The target is a ThiS family protein from Clostridia.

Target sequence: MNITVQLYPPLKFPDGAEYHQLEVKEGLSIGDLLKRLEAEGAFGDYSYQAVFAMVENDVAINDYILKAGQTVKILLRPAGG

Starting antibody Fv, numbered sequentially along each chain: VH: QVHLQQSGAELMKPGASVKISCKATGYTFTKSILEWVKQRPGHGLEWLGEIFPIFGLAHYNEKFKGKATFTTDTSSNTAYMQLSSLTSEDSAVYYCSRWDASAGEYYWGQGTSVTVSS VL: DIVMTQATPSIPVTPGESVSISCRSNKSLVNADGSSELYWFLQRPGQSPRLLIFRASNRASGVPDRFSGSGSGTAFTLRISRVEAADVGIYFCLQGLGTTSTFGAGTKLELK

Here is the predicted structure of the unmutated complex.
Amino acid sequence: MNITVQLYPPLKFPDGAEYHQLEVKEGLSIGDLLKRLEAEGAFGDYSYQAVFAMVENDVAINDYILKAGQTVKILLRPAGG
Amino acid sequence: QVHLQQSGAELMKPGASVKISCKATGYTFTKSILEWVKQRPGHGLEWLGEIFPIFGLAHYNEKFKGKATFTTDTSSNTAYMQLSSLTSEDSAVYYCSRWDASAGEYYWGQGTSVTVSS
Amino acid sequence: DIVMTQATPSIPVTPGESVSISCRSNKSLVNADGSSELYWFLQRPGQSPRLLIFRASNRASGVPDRFSGSGSGTAFTLRISRVEAADVGIYFCLQGLGTTSTFGAGTKLELK
């Protein structure tokens, strides 16, 4: 299934892009997506635990199961608010 | 029903700062994105940025970084935008807005006029 | 940034005519579901913008069916059949695909 992932600055895909369409397995959770993106270098020196996700403009927990065609926004959590 | 109620018109002097408000009702304020939009006569609409109230995190249009600052008060479901170092180019109507993708609805505040005169 | 272009700043129209308003982007707006993240708004004089069309072709609630959106990728059209006096105002397109949203400059619809 395909999803759109938007990375908010300072996060960027390794090619420097701020968003991509990604092919992912059915049943992928937000938590799994974040770990994959960390492994692919999208978070630079930040841990996947330092980010949060929005799905279709609503806050998503790590156990949320993605659906085809959804847009995921990923942001670095502020260090002190 | 979703409603965005903005604060009243502001008459300001150059170099001052102004803070306008947008009170949200009819949805869970902390779970959703709220946007700010500028409209100058003859210049159309400009997207200023958005706030993620869950963490008070703002994302700005680079053009307006340092000019606009977004904050929230989650106890009152109110978003704020502060404009600093006002010039005549900041004279505009400012809107807050919210896209609800699941409802297919785009909600707009009534607008706040800011006038900067010498 | 994704640049949105509305090449026509003003269109004079007689009531009952049909009109088309164009919007182009410098980058594809196609999302993962194959839809385009393109929105159309009408701003009547003295009012806040009102959503007409979302994701290129979906009419918002309460919008008459004489409004229709078409196009995909980089080129989009808003069509208004049987224009009414209440349709006067400025029509804006907005892209929502990038992390920075951008508006077209607007197209004013005027009665002759």

All structures and effects described here come from computational prediction, and none has been checked by experiment.

Heavy-chain F55L is predicted to leave binding about the same. In CDR-H2, leucine rests against target Phe52 and Pro78 just as phenylalanine does, which suggests that this hydrophobic patch does not need an aromatic partner. The parent sequence, the best design so far, stays as it is.

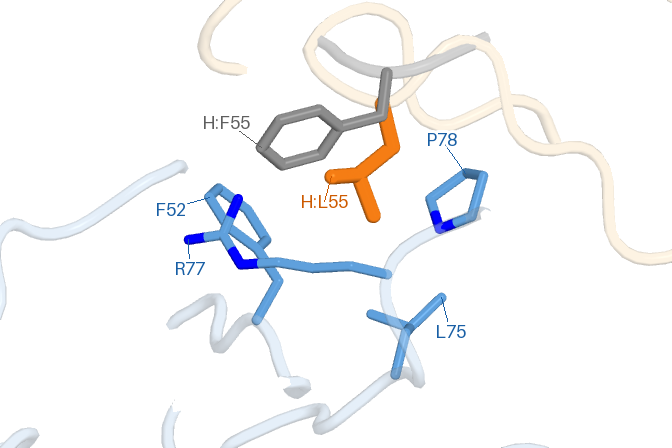
Heavy-chain F55L, with the old side chain in gray, the new one in orange, and target Phe52, Leu75, Arg77 and Pro78 in blue. Only one of the repeated predictions is pictured each time, with dashes for its possible hydrogen bonds; a bond that most other predictions lack is treated as absent in the text.

Light-chain S28T makes no appreciable difference to predicted binding and is not kept. The CDR-L1 serine only grazes target Tyr19, and threonine finds no consistent partner, so the position seems peripheral.

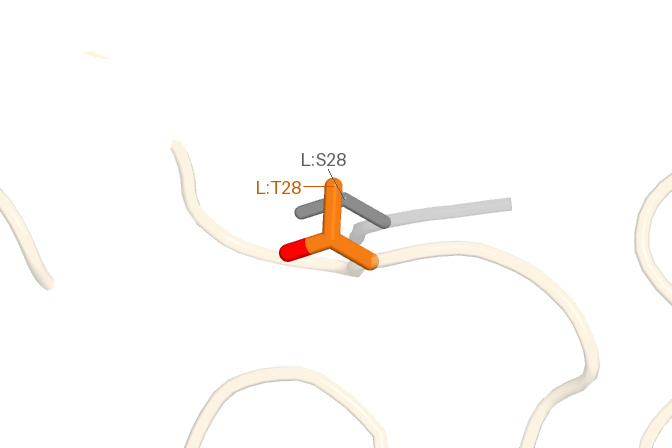
Light-chain S28T, with no target residue near enough to be drawn.

With heavy-chain F55H, predicted binding is essentially unchanged. The smaller, more polar ring still lies against target Phe52 and Pro78. Heavy-chain Glu50 gains a salt bridge to target Lys73, without net benefit, and the parent sequence stands.

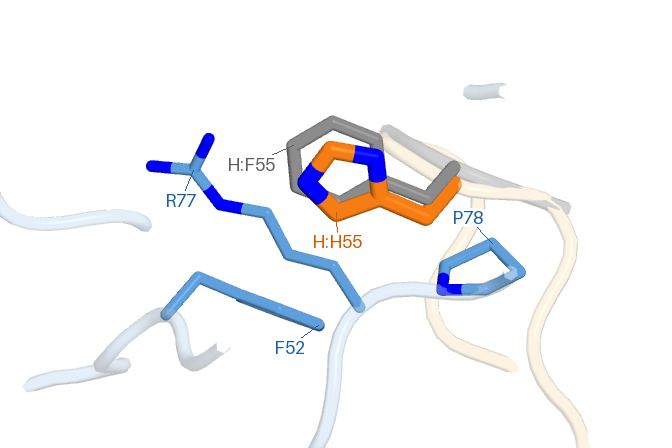
Heavy-chain F55H beside target Phe52, Arg77 and Pro78.

Heavy-chain I33L+F52W+F55W is predicted to impair binding severely and is dropped. In the parent, CDR-H1 Ile33 meets target Met54, Asn57 and Lys73, while CDR-H2 Phe52 sits against target Tyr8, Met54 and Leu75. The variant cannot be placed reliably on the target. Two tryptophans may crowd this surface, but no single mutation can be blamed.

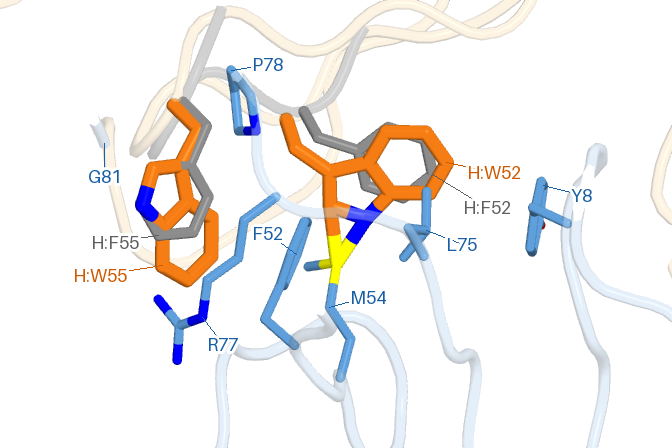
Heavy-chain F52W and F55W among target Tyr8, Phe52, Met54, Leu75, Arg77 and Pro78.

Heavy-chain L57F is predicted to have little effect on binding. This CDR-H2 position exchanges its contact with target Phe52 for contacts with target Tyr8 and Leu75, apparently an even trade of hydrophobic surface. Leucine stays.

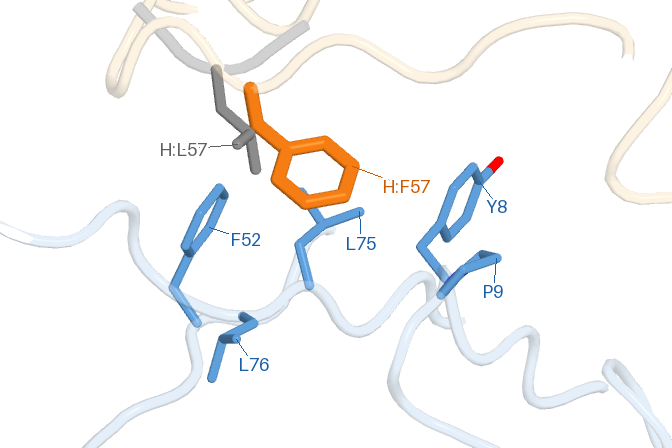
Heavy-chain L57F near target Tyr8, Pro9, Phe52 and Leu75.

Combining heavy-chain K31R+F55H with light-chain T99D is predicted to impair binding greatly, and the set is discarded. No dependable model of the complex emerges. Heavy-chain Lys31 only brushes the target in the parent, whereas light-chain Thr99, in CDR-L3, lies against target Tyr8 and hydrogen-bonds to target Glu18. An aspartate could repel that glutamate, though this trial cannot isolate the cause. F55H is tolerated alone.

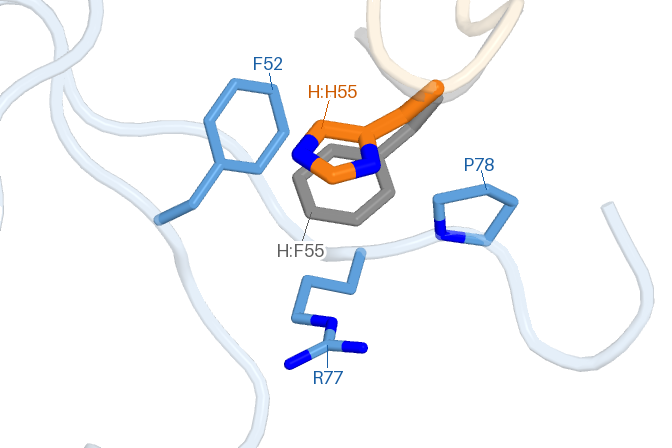
Heavy-chain F55H, laid onto the parent's pose, with target Phe52, Arg77 and Pro78.

Heavy-chain A101P is predicted to improve binding. The CDR-H3 alanine hardly reaches target Glu56, but proline presses against both Glu56 and Asn57, and heavy-chain Trp99 gains a backbone hydrogen bond to target Asn57. Proline may hold the loop in a shape that fits, even though heavy-chain Asp100 now approaches the like charge of target Asp58. The mutation enters the parent sequence.

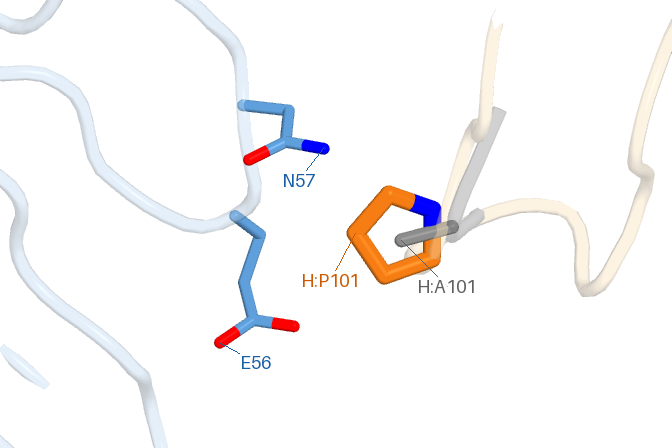
Heavy-chain A101P next to target Glu56 and Asn57.

Predicted binding holds steady with light-chain E37D, which is not adopted. The CDR-L1 glutamate makes only marginal contact with target Thr71, so little seems lost when the shorter aspartate makes no lasting contact.

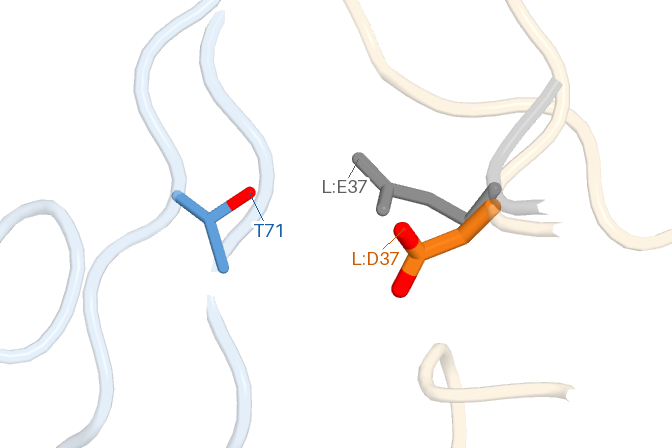
Light-chain E37D near target Thr71.

Light-chain L97I is predicted to be neutral for binding. Both residues at this CDR-L3 position lean on target Tyr19 and hydrogen-bond through the backbone to target Gln6, so the branching of the side chain seems to matter little. The parent keeps leucine.

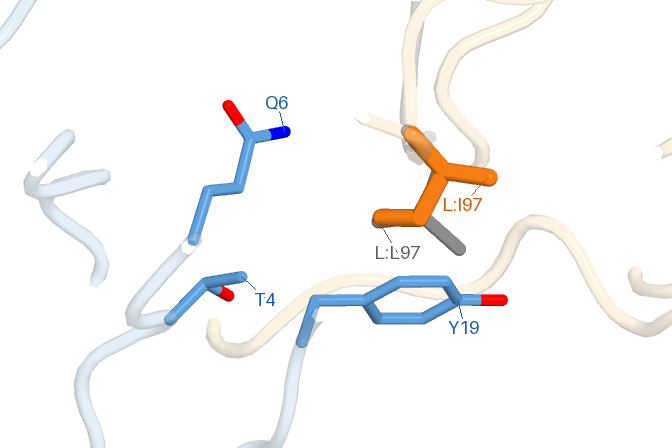
Light-chain L97I with target Thr4, Gln6 and Tyr19.

Heavy-chain S32P is predicted to impair binding sharply and is set aside. Serine and proline alike only skim the target around Asn57 and Asp58, but heavy-chain Trp99 loses its hydrogen bond to target Asn57, and heavy-chain Glu50 no longer rests on target Tyr8. The damage is probably indirect: proline restricts the backbone and lacks an amide hydrogen, which could distort CDR-H1 and its neighbors.

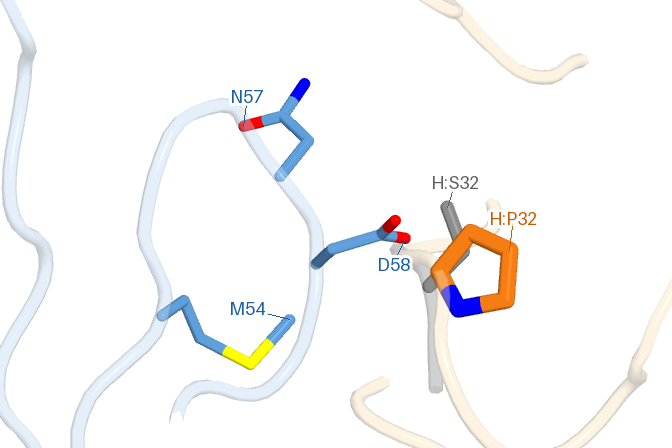
Heavy-chain S32P beside target Met54, Asn57 and Asp58.

At the same position, heavy-chain S32T leaves predicted binding much as it is. Threonine preserves the hydroxyl and an ordinary backbone, and it hydrogen-bonds to the main chain of target Asn57. That bond brings no clear advantage, so serine remains.

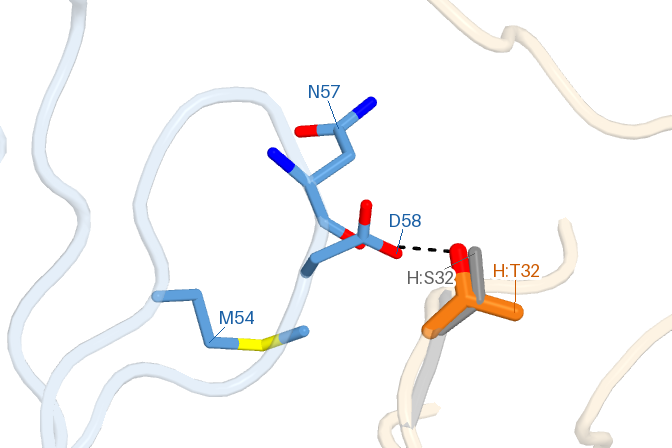
Heavy-chain S32T beside target Met54, Asn57 and Asp58.

Heavy-chain L57F, now in the parent carrying A101P, is predicted to impair binding and is left out. The ring again turns to target Tyr8 and Leu75, giving up leucine's contacts with target Phe52 and Pro78. Backbone hydrogen bonds from heavy-chain Lys31 to target Val59 and from heavy-chain Trp99 to target Asn57 also disappear. The latter arrived with A101P, so a mutation that was neutral earlier may now have more to disturb.

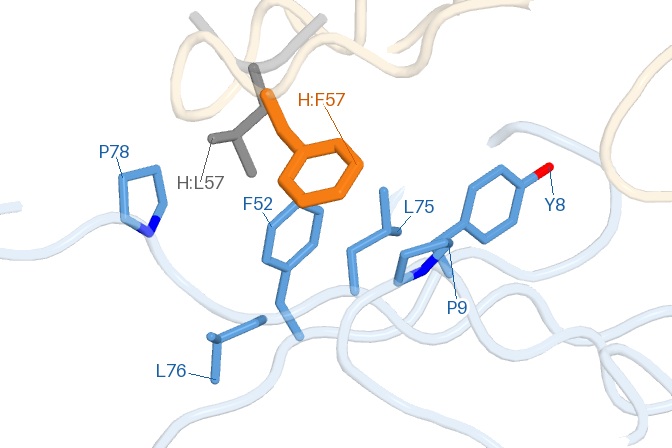
Heavy-chain L57F among target Tyr8, Pro9, Phe52, Leu75 and Pro78.

A large impairment of binding is predicted for light-chain T99W. Tryptophan reaches target Pro9 and Glu18 and hydrogen-bonds to the backbone of target Leu7. However, threonine's contact with target Tyr8 is lost, and its hydrogen bond to Glu18 gives way to one from the backbone. Heavy-chain Glu50 also stops resting on Tyr8, suggesting that the bulky ring unsettles the fit around this tyrosine. Threonine is retained.

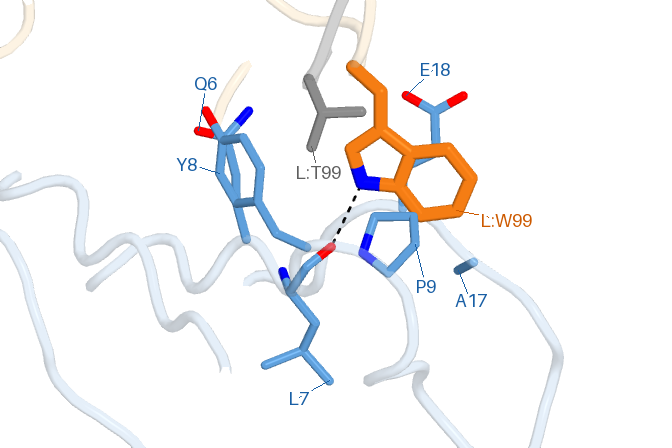
Light-chain T99W with target Gln6, Leu7, Tyr8, Pro9 and Glu18.

Light-chain N31L is predicted to improve binding and joins the parent sequence. This CDR-L1 position gives up asparagine's hydrogen bonds to target Thr4 and Thr71 while keeping its backbone bond to target Gln21. In CDR-L3, Gly98 gains a backbone hydrogen bond to target Gln6, and Thr99 settles against the same residue. The light chain may seat better, though with some heavy-chain packing also lost, the contacts do not fully explain the gain.

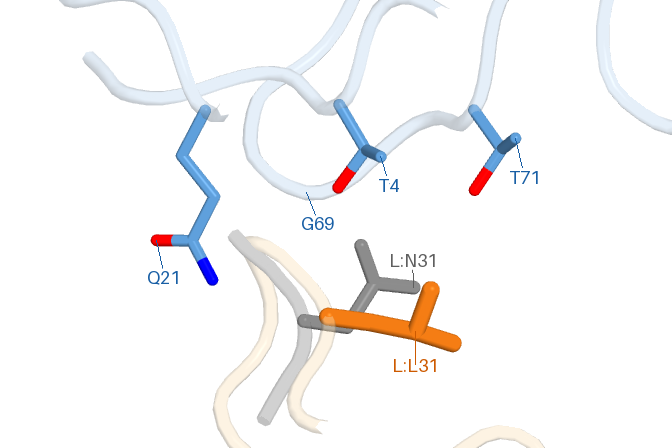
Light-chain N31L near target Thr4, Gln21, Gly69 and Thr71.

Heavy-chain F55L together with light-chain A32P+L97I is predicted to improve binding, and all three mutations are carried forward. Heavy-chain Leu55 still covers target Phe52 and Pro78, and light-chain Ile97 keeps its contacts with target Gln6 and Tyr19. Light-chain Pro32 only grazes target Gln21, abandoning alanine's contacts with target Asn2, Ile3 and Thr4. Meanwhile, heavy-chain Ile33 and Glu50 engage target Lys73, the latter by a salt bridge. F55L and L97I were each neutral in earlier parents, but A32P is never tested alone, so the credit belongs to the combination.

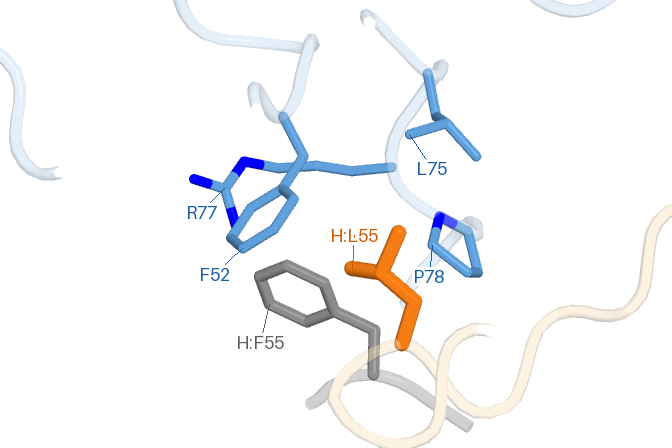
Heavy-chain F55L with target Phe52, Leu75, Arg77 and Pro78.

Heavy-chain L55Y with light-chain L31D+T99S is predicted to impair binding, so the parent is unchanged. Heavy-chain Tyr55 maintains contact with target Phe52 and Pro78, and light-chain Ser99 with target Tyr8 and Glu18. Light-chain Asp31 scarcely meets target Gln21, where leucine had rested, and the heavy-chain Glu50 salt bridge to target Lys73 is lost. Putting a charge in place of leucine may be costly, but the effects cannot be separated.

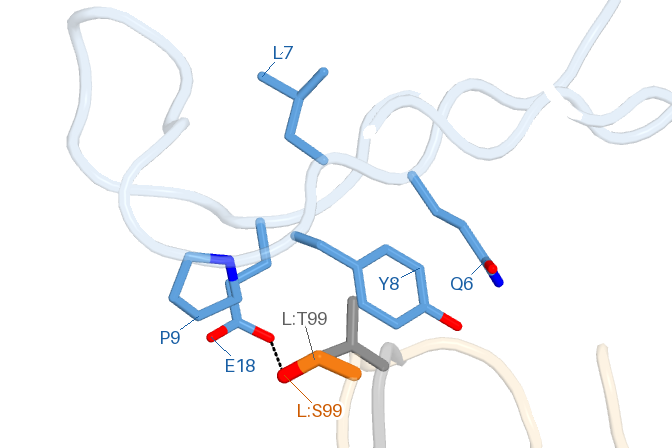
Light-chain T99S near target Gln6, Leu7, Tyr8, Pro9 and Glu18.

The best design overall carries heavy-chain F55L+A101P and light-chain N31L+A32P+L97I. It has a confidently modelled interface and is predicted to bind far better than the starting antibody.

Final sequence: VH: QVHLQQSGAELMKPGASVKISCKATGYTFTKSILEWVKQRPGHGLEWLGEIFPILGLAHYNEKFKGKATFTTDTSSNTAYMQLSSLTSEDSAVYYCSRWDPSAGEYYWGQGTSVTVSS VL: DIVMTQATPSIPVTPGESVSISCRSNKSLVLPDGSSELYWFLQRPGQSPRLLIFRASNRASGVPDRFSGSGSGTAFTLRISRVEAADVGIYFCLQGIGTTSTFGAGTKLELK

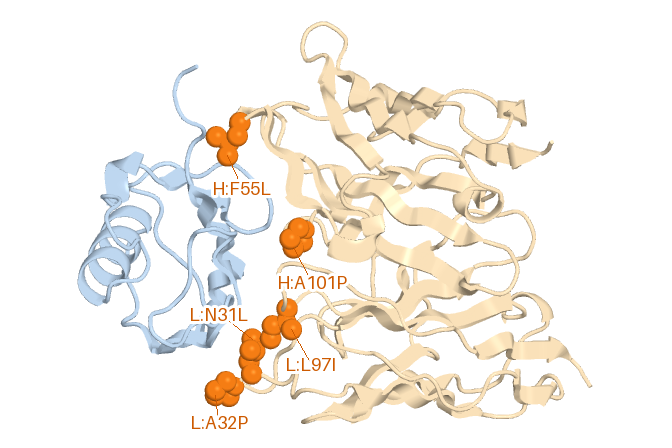
The final complex, with the target in pale blue, the antibody in pale orange and the mutated side chains as orange spheres.

The predictions favor a binder that covers target Tyr8, Phe52, Met54, Leu75 and Pro78 with moderately sized hydrophobic side chains. Heavy-chain Ile33, Phe52, Ile54, Leu55 and Leu57 supply that cover, with position 55 also accepting phenylalanine or histidine. Heavy-chain Pro101 suits the target loop at Glu56 and Asn57. Charged residues sit opposite their complements: heavy-chain Glu50 by target Lys73 and light-chain Arg55 by target Glu56.

On the light chain, the models favor leucine over asparagine at 31, leucine or isoleucine at 97 against target Tyr19, and a small hydroxyl-bearing residue such as threonine at 99, between target Tyr8 and Glu18. Proline at 32 is supported only in combination. Backbone hydrogen bonds to target Gln6, Asn57 and Val59 appear worth preserving.

The predictions argue against proline at heavy-chain 32, tryptophan at light-chain 99, and phenylalanine at heavy-chain 57 once Pro101 is present. Paired tryptophans in CDR-H2 and aspartate at light-chain 31 or 99 are also suspect, although each is seen only alongside other mutations.